Reading the interface of a minibinder against a DUF6922 protein

A phenylalanine stands on one helix of the target site, next to a tyrosine and a turn away from an isoleucine and two leucines. The target is a DUF6922 domain-containing protein from Bacteria candidate phyla, and the binder is a 79-residue helical miniprotein.

Target sequence: MKNVEAEQKIKQKIPHFLQPFLWSVNIDGLDVNEDKVYIINQILAFGDMKALAWIFKTYSLHELRDVFSRHGMRIYREAGFYFVKDILLGIREVFDPTKYVSTKF

Starting binder: MDEEFERLFERVGESDSKEAFKRFEYVIRFLAELGPLTRSELEEFRRRFLEKLINSEDPDELIEFVEEFIKRYREALKR

This is the structural model for those sequences.
Amino acid sequence: MKNVEAEQKIKQKIPHFLQPFLWSVNIDGLDVNEDKVYIINQILAFGDMKALAWIFKTYSLHELRDVFSRHGMRIYREAGFYFVKDILLGIREVFDPTKYVSTKF
Amino acid sequence: MDEEFERLFERVGESDSKEAFKRFEYVIRFLAELGPLTRSELEEFRRRFLEKLINSEDPDELIEFVEEFIKRYREALKR
């Protein structure tokens, strides 16, 4: 695992097309592994189809489920929360939507 | 003013993802509120949806899949 990550770290920079969805930070300062909680939440909440495809290619389904379940951020639209939980991630447990859904939209 | 959201909205609006997300949100609400899909049908939808999301480079293909699913589902509910 570390050898694969080290070998691909030079080629697995965060693509520039993701910058609009990661608006609070400069992409140059992000690391795919160290900042995965922020990256995963932002892309799940706001990403387009290309961004979502990238995140499923970059992180395992287990990682995505783990971050969403244990480190979910309160940035989702209500329908987006259910779309991510039920369709994208296939999580069957009942979650408290108030931990995820923002009322600031 | 929400300039950050307007910029994100423009980026989403420049791709088919904005309309696709709105339609997917509708599908999720529809399925959750009416509950007519079996567990097996929902899992098959998920499998095909994720396959197309990950493997398709044409967002129209994914949108057409969801639209056809919704159309057939609504027709089944009328009976």
């Amino acid at each position: 695992m570390k050898n694969v990550e080290a070998e691909q770290k030079i080629k697995q920079k965060i693509p520039h097309f993701l910058q609009p969805f990661l608006w609070s930070v400069n992409i140059d300062g992000l690391d795919v592994n160290e900042d995965k909680v922020y990256i995963i939440n932002q892309i799940l909440a706001f990403g387009d189809m290309k961004a979502l495809a990238w995140i499923f290619k970059t992180y395992s389904l287990h990682e995505l489920r783990d971050v969403f379940s244990r480190h979910g951020m309160r940035i989702y639209r209500e329908a987006g929360f259910y779309f991510v939980k039920d369709i994208l991630l296939g999580i069957r447990e009942v979650f408290d939507p108030t931990k995820y859904v923002s009322t600031k939209f | 003013m929400d300039e950050e959201f307007e910029r994100l909205f423009e980026r989403v609006g420049e791709s088919d993802s904005k309309e696709a997300f709105k339609r997917f949100e509708y599908v999720i609400r529809f399925l959750a509120e009416l509950g007519p899909l079996t567990r097996s049908e929902l899992e098959e939808f998920r499998r095909r949806f994720l396959e197309k999301l990950i493997n398709s480079e044409d967002p129209d293909e994914l949108i057409e899949f969801v639209e056809e699913f919704i159309k057939r589902y609504r027709e089944a509910l009328k009976r």

That phenylalanine is the target's Phe83. Its neighbours Ile87 and Leu88, with Met49, Leu52 and Phe56 on another helix, form a nonpolar surface bordered by Lys57, Arg65 and Arg92. The starting binder met it mainly through its second and third helices. All structures and outcomes here were computed, and none was confirmed by experiment. Each trial placed substitutions in the incumbent, the best binder up to that point.

Trial 1 made S17F + F24Y in the second helix, where Ser17 grazed the target's Asp48 and Phe24 lay against its Phe83. The predicted effect was to weaken binding. No reliable pose emerged. A hydroxyl at 24 may be costly against a nonpolar surface, though the bulk added at 17 could also be responsible.

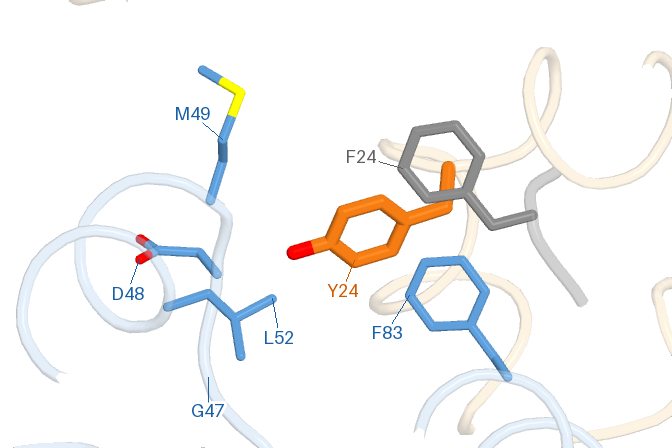
F24Y near the target's Met49, Leu52 and Phe83, with the old side chain gray, the new one orange and target residues blue. Only one of the repeated predictions is pictured each time, with dashes for its possible hydrogen bonds; the text counts only contacts that most of the models share.

Trial 2, S17L + E25I, again replaced the serine beside the target's Asp48, along with Glu25, which touched its Ala79. Put simply, the binder was predicted to stick less tightly, and it could not be placed with confidence. Both replacements for Ser17 were large and greasy, perhaps poor company for an aspartate, but neither was tested alone.

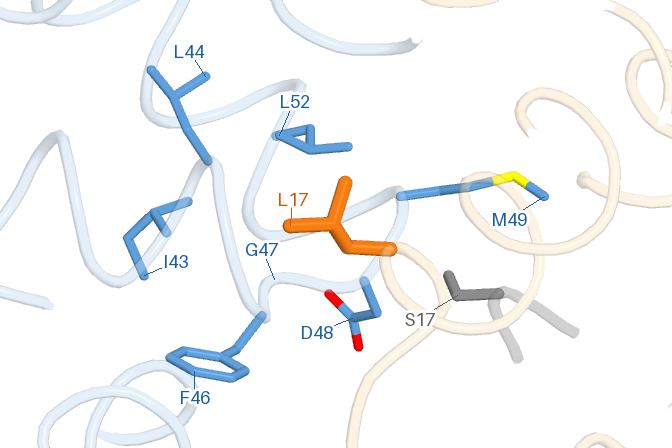
S17L in an overlay with the target's Phe46, Gly47 and Asp48.

Trial 3 was I28M + F49L. Ile28, in the second helix, contacted the target's Phe83, while Phe49, in the third, covered its Phe83, Ile87 and Leu88. Following these substitutions, the binder was expected to bind less tightly. Its pose was uncertain. Leucine may be too small to cover the surface that the ring did.

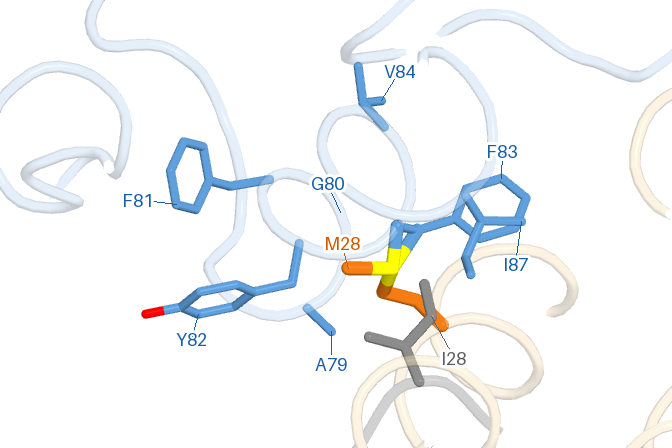
I28M beside the target's Tyr82, Phe83 and Ile87.

Trial 4 combined L8K + I28V. Leu8, in the first helix, rested on the target's Trp23 and Phe46, and Ile28 on its Phe83. Against the incumbent, the variant roughly tied on predicted affinity and was not kept. Lys8 made no lasting contact, while Val28 reached the target's Tyr82, Phe83 and Ile87. Either the Leu8 contact mattered little or the valine made up for it.

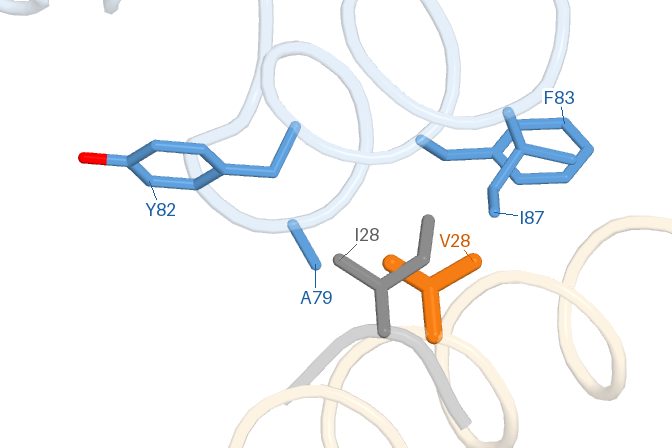
I28V with the target's Ala79, Tyr82, Phe83 and Ile87.

In trial 5 the binder was altered by E4L + F21M + E25Y. Glu4 had no regular partner, Phe21 lay on the target's Gly47, Asp48 and Leu52, and Glu25 met its Ala79. The modelled grip loosened, leaving no dependable pose. Losing a rigid ring at 21 and crowding position 25 are both plausible causes.

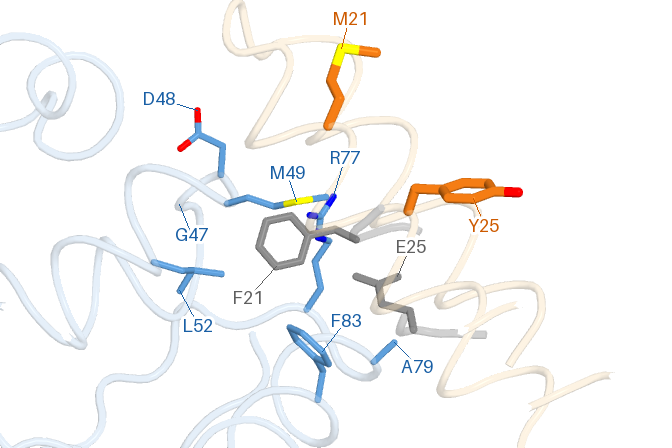
F21M + E25Y in an overlay with the target's Gly47, Asp48, Leu52, Ala79 and Phe83.

Trial 6 made E25A + A32L in the second helix. Glu25 touched the target's Ala79, and Ala32 had no steady contact. What the pair did to predicted binding was strengthen it, and this became the incumbent. The pose shifted, putting Ala25 on the target's Phe83, while Leu32 stayed out of contact. The binder's Lys22 and Tyr26 now met the target's Ala79, and Arg29 its Tyr82, while the binder's Ile28, Phe45 and Leu62 gave up earlier packing. A small, uncharged residue at 25 may have let the helix settle differently, although Leu32 could have helped indirectly.

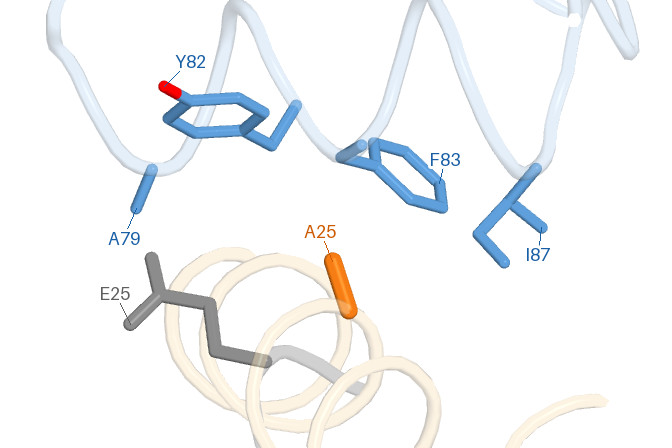
E25A in an overlay with the target's Ala79, Tyr82, Phe83 and Ile87.

Trial 7, E43M + L50F, fell in the third helix, where Glu43 brushed the target's Gly90 and Leu50 nestled against its Phe56 and Leu88. In short, the binder was predicted to stick far less tightly. No trustworthy pose remained. The space that fitted leucine may be too narrow for a ring.

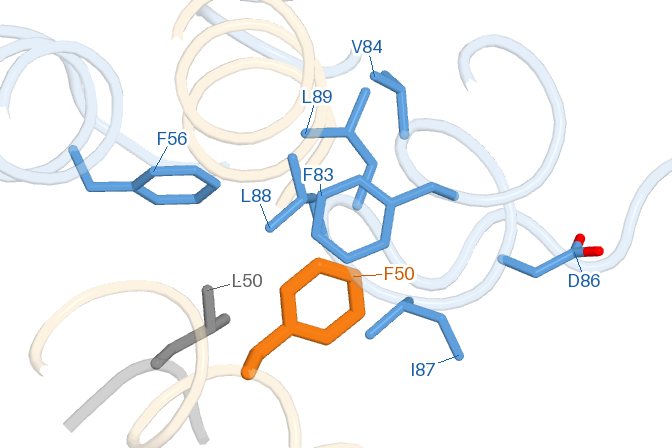
L50F in an overlay with the target's Phe56, Ile87 and Leu88.

Trial 8 was L53I + I54D, further along that helix. Leu53 contacted the target's Met49, Leu52, Ala53 and Phe56. Ile54 lay on its Phe56 and Lys57, with a backbone hydrogen bond to the lysine. After this change, much weaker binding was expected, and the pose was unresolved. Aspartate probably put a charge against the target's Phe56, and isoleucine, branching closer to the backbone, may not fill leucine's space.

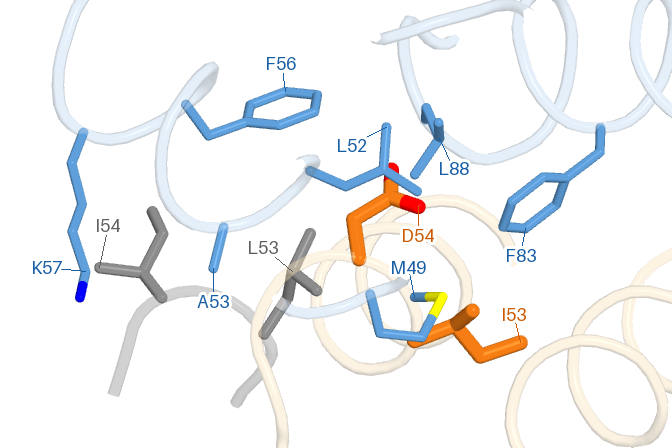
L53I + I54D in an overlay with the target's Met49, Leu52, Ala53, Phe56 and Lys57.

Trial 9, E43Y + L50Y, returned to the glutamate near the target's Gly90 and the leucine on its Phe56 and Leu88. The variant lost heavily to the incumbent on computed affinity, without a credible pose. This again suggests that a ring does not fit at 50, but position 43 changed both times too.

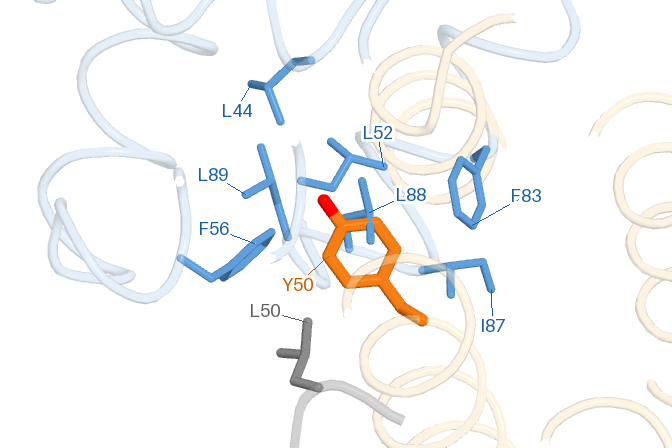
L50Y in an overlay with the target's Leu52, Phe56 and Leu88.

Trial 10 introduced R46Q + L62I. Arg46, in the third helix, hydrogen-bonded to the backbone of the target's Ile87 and Leu88 and lay along its Ile87 and Gly90, close to its like-charged Arg65. Leu62, in the fourth helix, skimmed the target's Met49. The predicted grip was greatly loosened, and the binder had no assured placement. Arginine suits the exposed carbonyls at a helix end, which may outweigh the nearby repulsion, and glutamine is shorter and neutral.

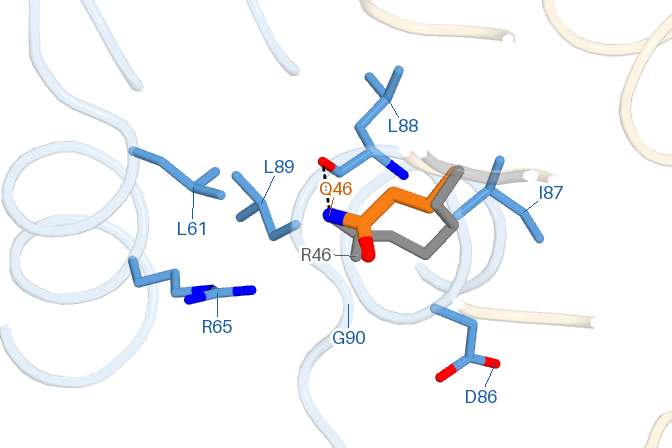
R46Q among the target's Arg65, Ile87, Leu88 and Gly90.

Trial 11 paired A25F + R46V, replacing the alanine on the target's Phe83 and the arginine bonded to its backbone. The computed effect was to weaken binding sharply, with no convincing pose. Valine's side chain cannot make those hydrogen bonds, and phenylalanine may have overfilled position 25.

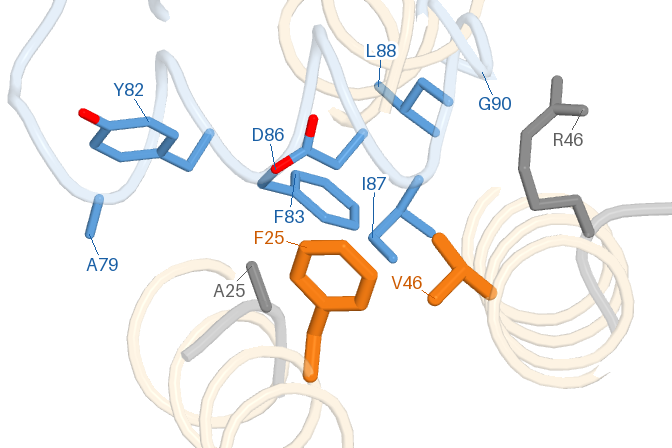
A25F + R46V in an overlay with the target's Tyr82, Phe83, Ile87 and Leu88.

Trial 12 made R29I + F49M. Arg29 leaned on the target's Tyr82, and Phe49 on its Phe83, Ile87 and Leu88. Put simply, the binder was modelled to stick much less tightly. Its position was left in doubt. Like leucine earlier, methionine may be a poor stand-in for a flat ring, though the loss of Arg29 could also matter.

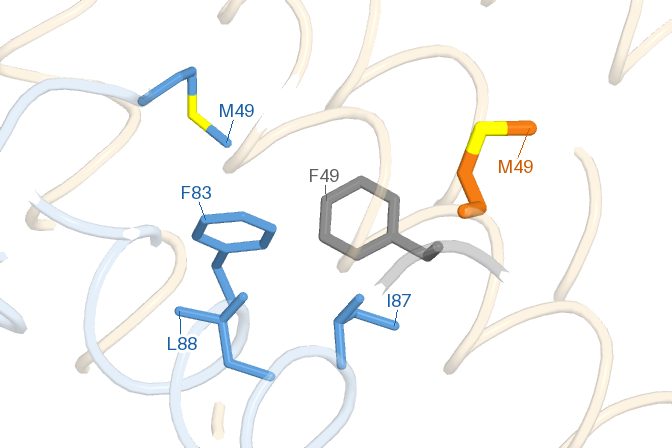
F49M with the target's Met49, Phe83, Ile87 and Leu88.

Trial 13 was K22G + I28V + R39Y. Lys22 touched the target's Ala79, Ile28 now lay on its Ile87, and Arg39, in the third helix, sat near its Arg92. Following these substitutions, the binder was predicted to bind more tightly, and all were carried forward. Tyr39 packed against the target's Arg92, Val28 kept the Ile87 contact, and Gly22 only grazed Ala79. The binder's Leu62 regained the target's Met49, while Ile54 lost its backbone hydrogen bond. Trading charge repulsion for a ring against arginine is an appealing explanation, but it was not isolated.

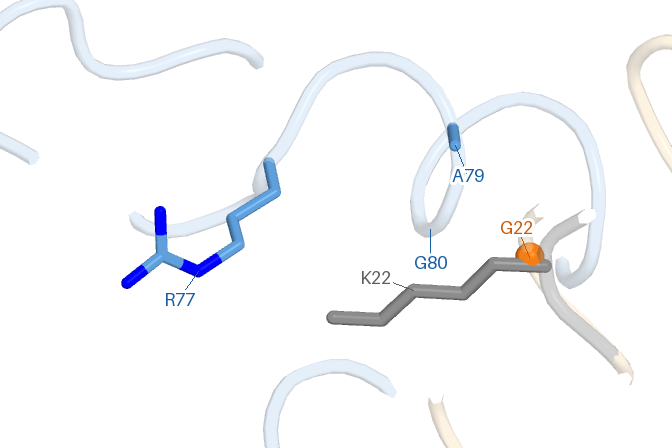
K22G near the target's Arg77, Ala79 and Gly80.

Trial 14 combined F21L + A25I + E43A. Phe21 by now bridged the target's Met49 and Phe83, Ala25 met its Tyr82 and Phe83, and Glu43 brushed its Gly90. Against the incumbent, the variant lost by a wide margin on predicted affinity. Leu21 held only the target's Met49, Ile25 moved onto its Phe83 and Ile87, and Ala43 made no steady contact. The binder's Val28 left Ile87 and Lys18 lost a hydrogen bond to the target's Gly47 backbone, though Arg46 gained one to its Asp86 backbone. Less reach at 21 and more bulk at 25 probably unseated the second helix.

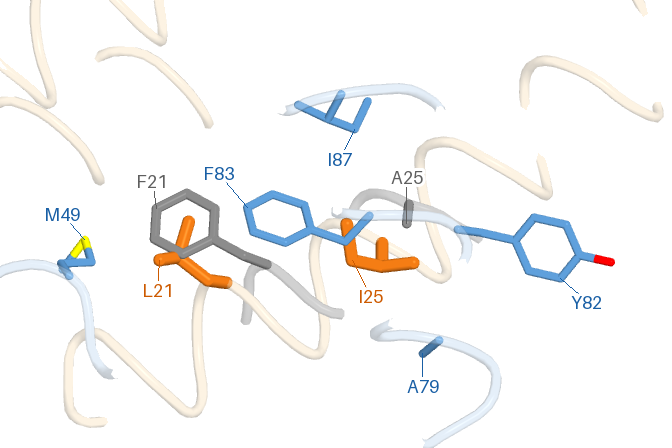
F21L + A25I against the target's Met49, Tyr82, Phe83 and Ile87.

In trial 15 the binder was altered by G13A + I63L, in the first and fourth helices, where neither residue steadily touched the target. Its predicted grip tightened, making this the incumbent. The new residues also stayed clear, but the binder's Arg46 added a hydrogen bond to the target's Leu89 backbone, and Glu57 settled on its Lys50 and Ala53. Direct contacts do not explain the gain. Both replacements favor helix formation and may have steadied the fold.

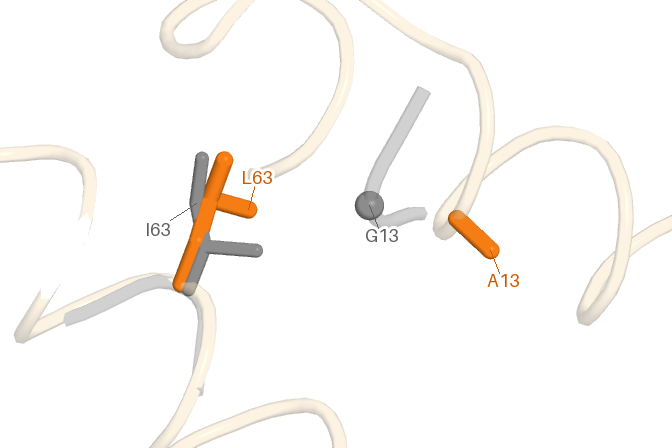
G13A + I63L in an overlay, with no target residue near enough to draw.

Trial 16 made F24Y + L53V. Phe24 now rested on the target's Ile87, and Leu53 spanned its Met49, Leu52, Ala53 and Phe56. What this did to computed binding was weaken it. Tyr24 lost steady contact and Val53 kept only the target's Leu52 and Ala53, although the binder's Ile54 recovered its backbone hydrogen bond. Thinner nonpolar packing at both positions is the likely cost.

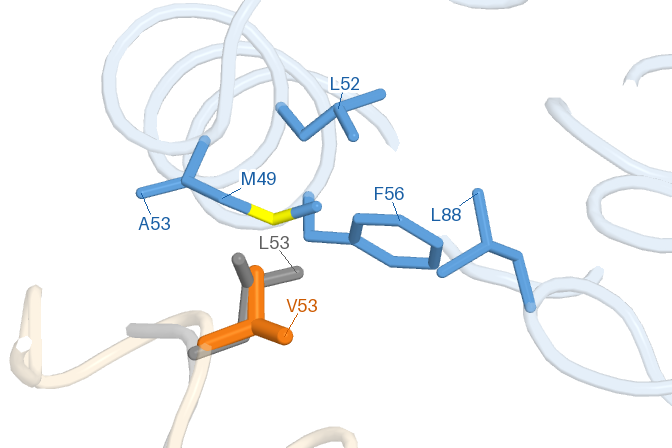
L53V beside the target's Met49, Leu52, Ala53 and Phe56.

Trial 17 was E57A + V66A. Glu57, in a loop, touched the target's Lys50 and Ala53 and formed a salt bridge with its Lys57. Val66, in the fourth helix, had no regular target contact. Put simply, the binder was predicted to stick more tightly, and both substitutions were kept. Ala57 packed on the target's Met49, and Ala66 remained out of contact. An exposed salt bridge is often worth little, so the nonpolar contact may have been a good trade, but an effect of V66A cannot be excluded.

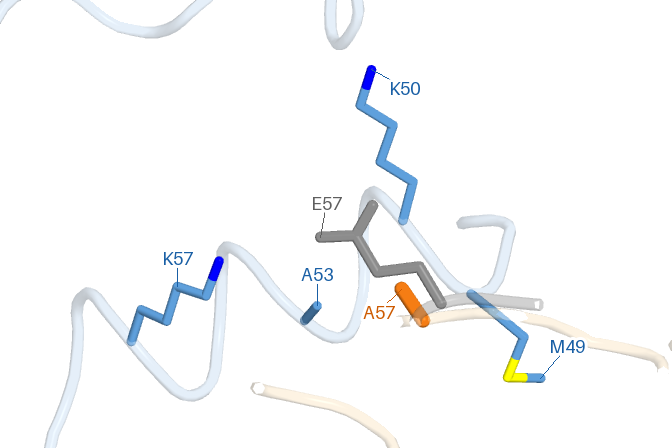
E57A near the target's Met49, Lys50, Ala53 and Lys57.

That variant was the best overall, with a confidently modelled interface and far stronger predicted binding than the start. It carried G13A + K22G + E25A + I28V + A32L + R39Y + E57A + I63L + V66A.

Final binder: MDEEFERLFERVAESDSKEAFGRFAYVVRFLLELGPLTYSELEEFRRRFLEKLINSADPDELLEFAEEFIKRYREALKR

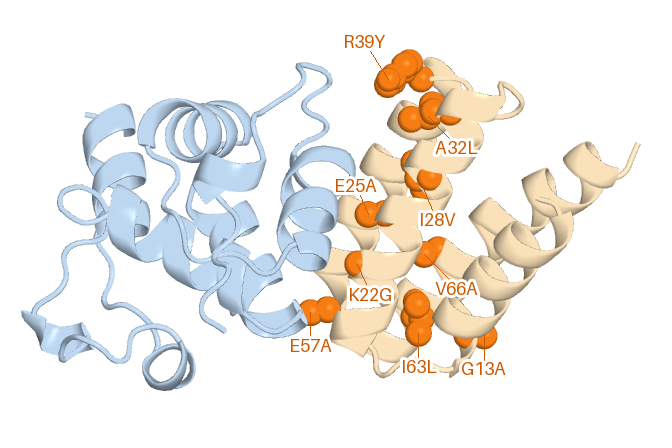
The whole final complex, with the target pale blue, the binder pale orange and side chains that differ from the start as orange spheres.

The predictions favor a binder that covers both nonpolar patches of this target with closely fitted side chains. Around the target's Phe83, Ile87 and Leu88, they favor phenylalanine at binder positions 21, 24 and 49, alanine at 25 and valine or isoleucine at 28. Over its Met49, Leu52 and Phe56, they favor the binder's Leu50, Leu53 and Ile54, with Ala57, Pro59 and Leu62 gathered on Met49. At the rim, the best design used Arg46 on the backbone of target residues 87 to 89, Lys18 on the backbone of its Gly47, Arg29 to pack and hydrogen-bond with its Tyr82, and Tyr39 against its Arg92.

The predictions argue against bulk at binder positions 17 and 25, rings at 50, a hydroxyl at 24, branching near the backbone at 53, a charge at 54, and giving up Arg46 or the rings at 21 and 49. Every trial changed several residues together, so each of these preferences remains an inference.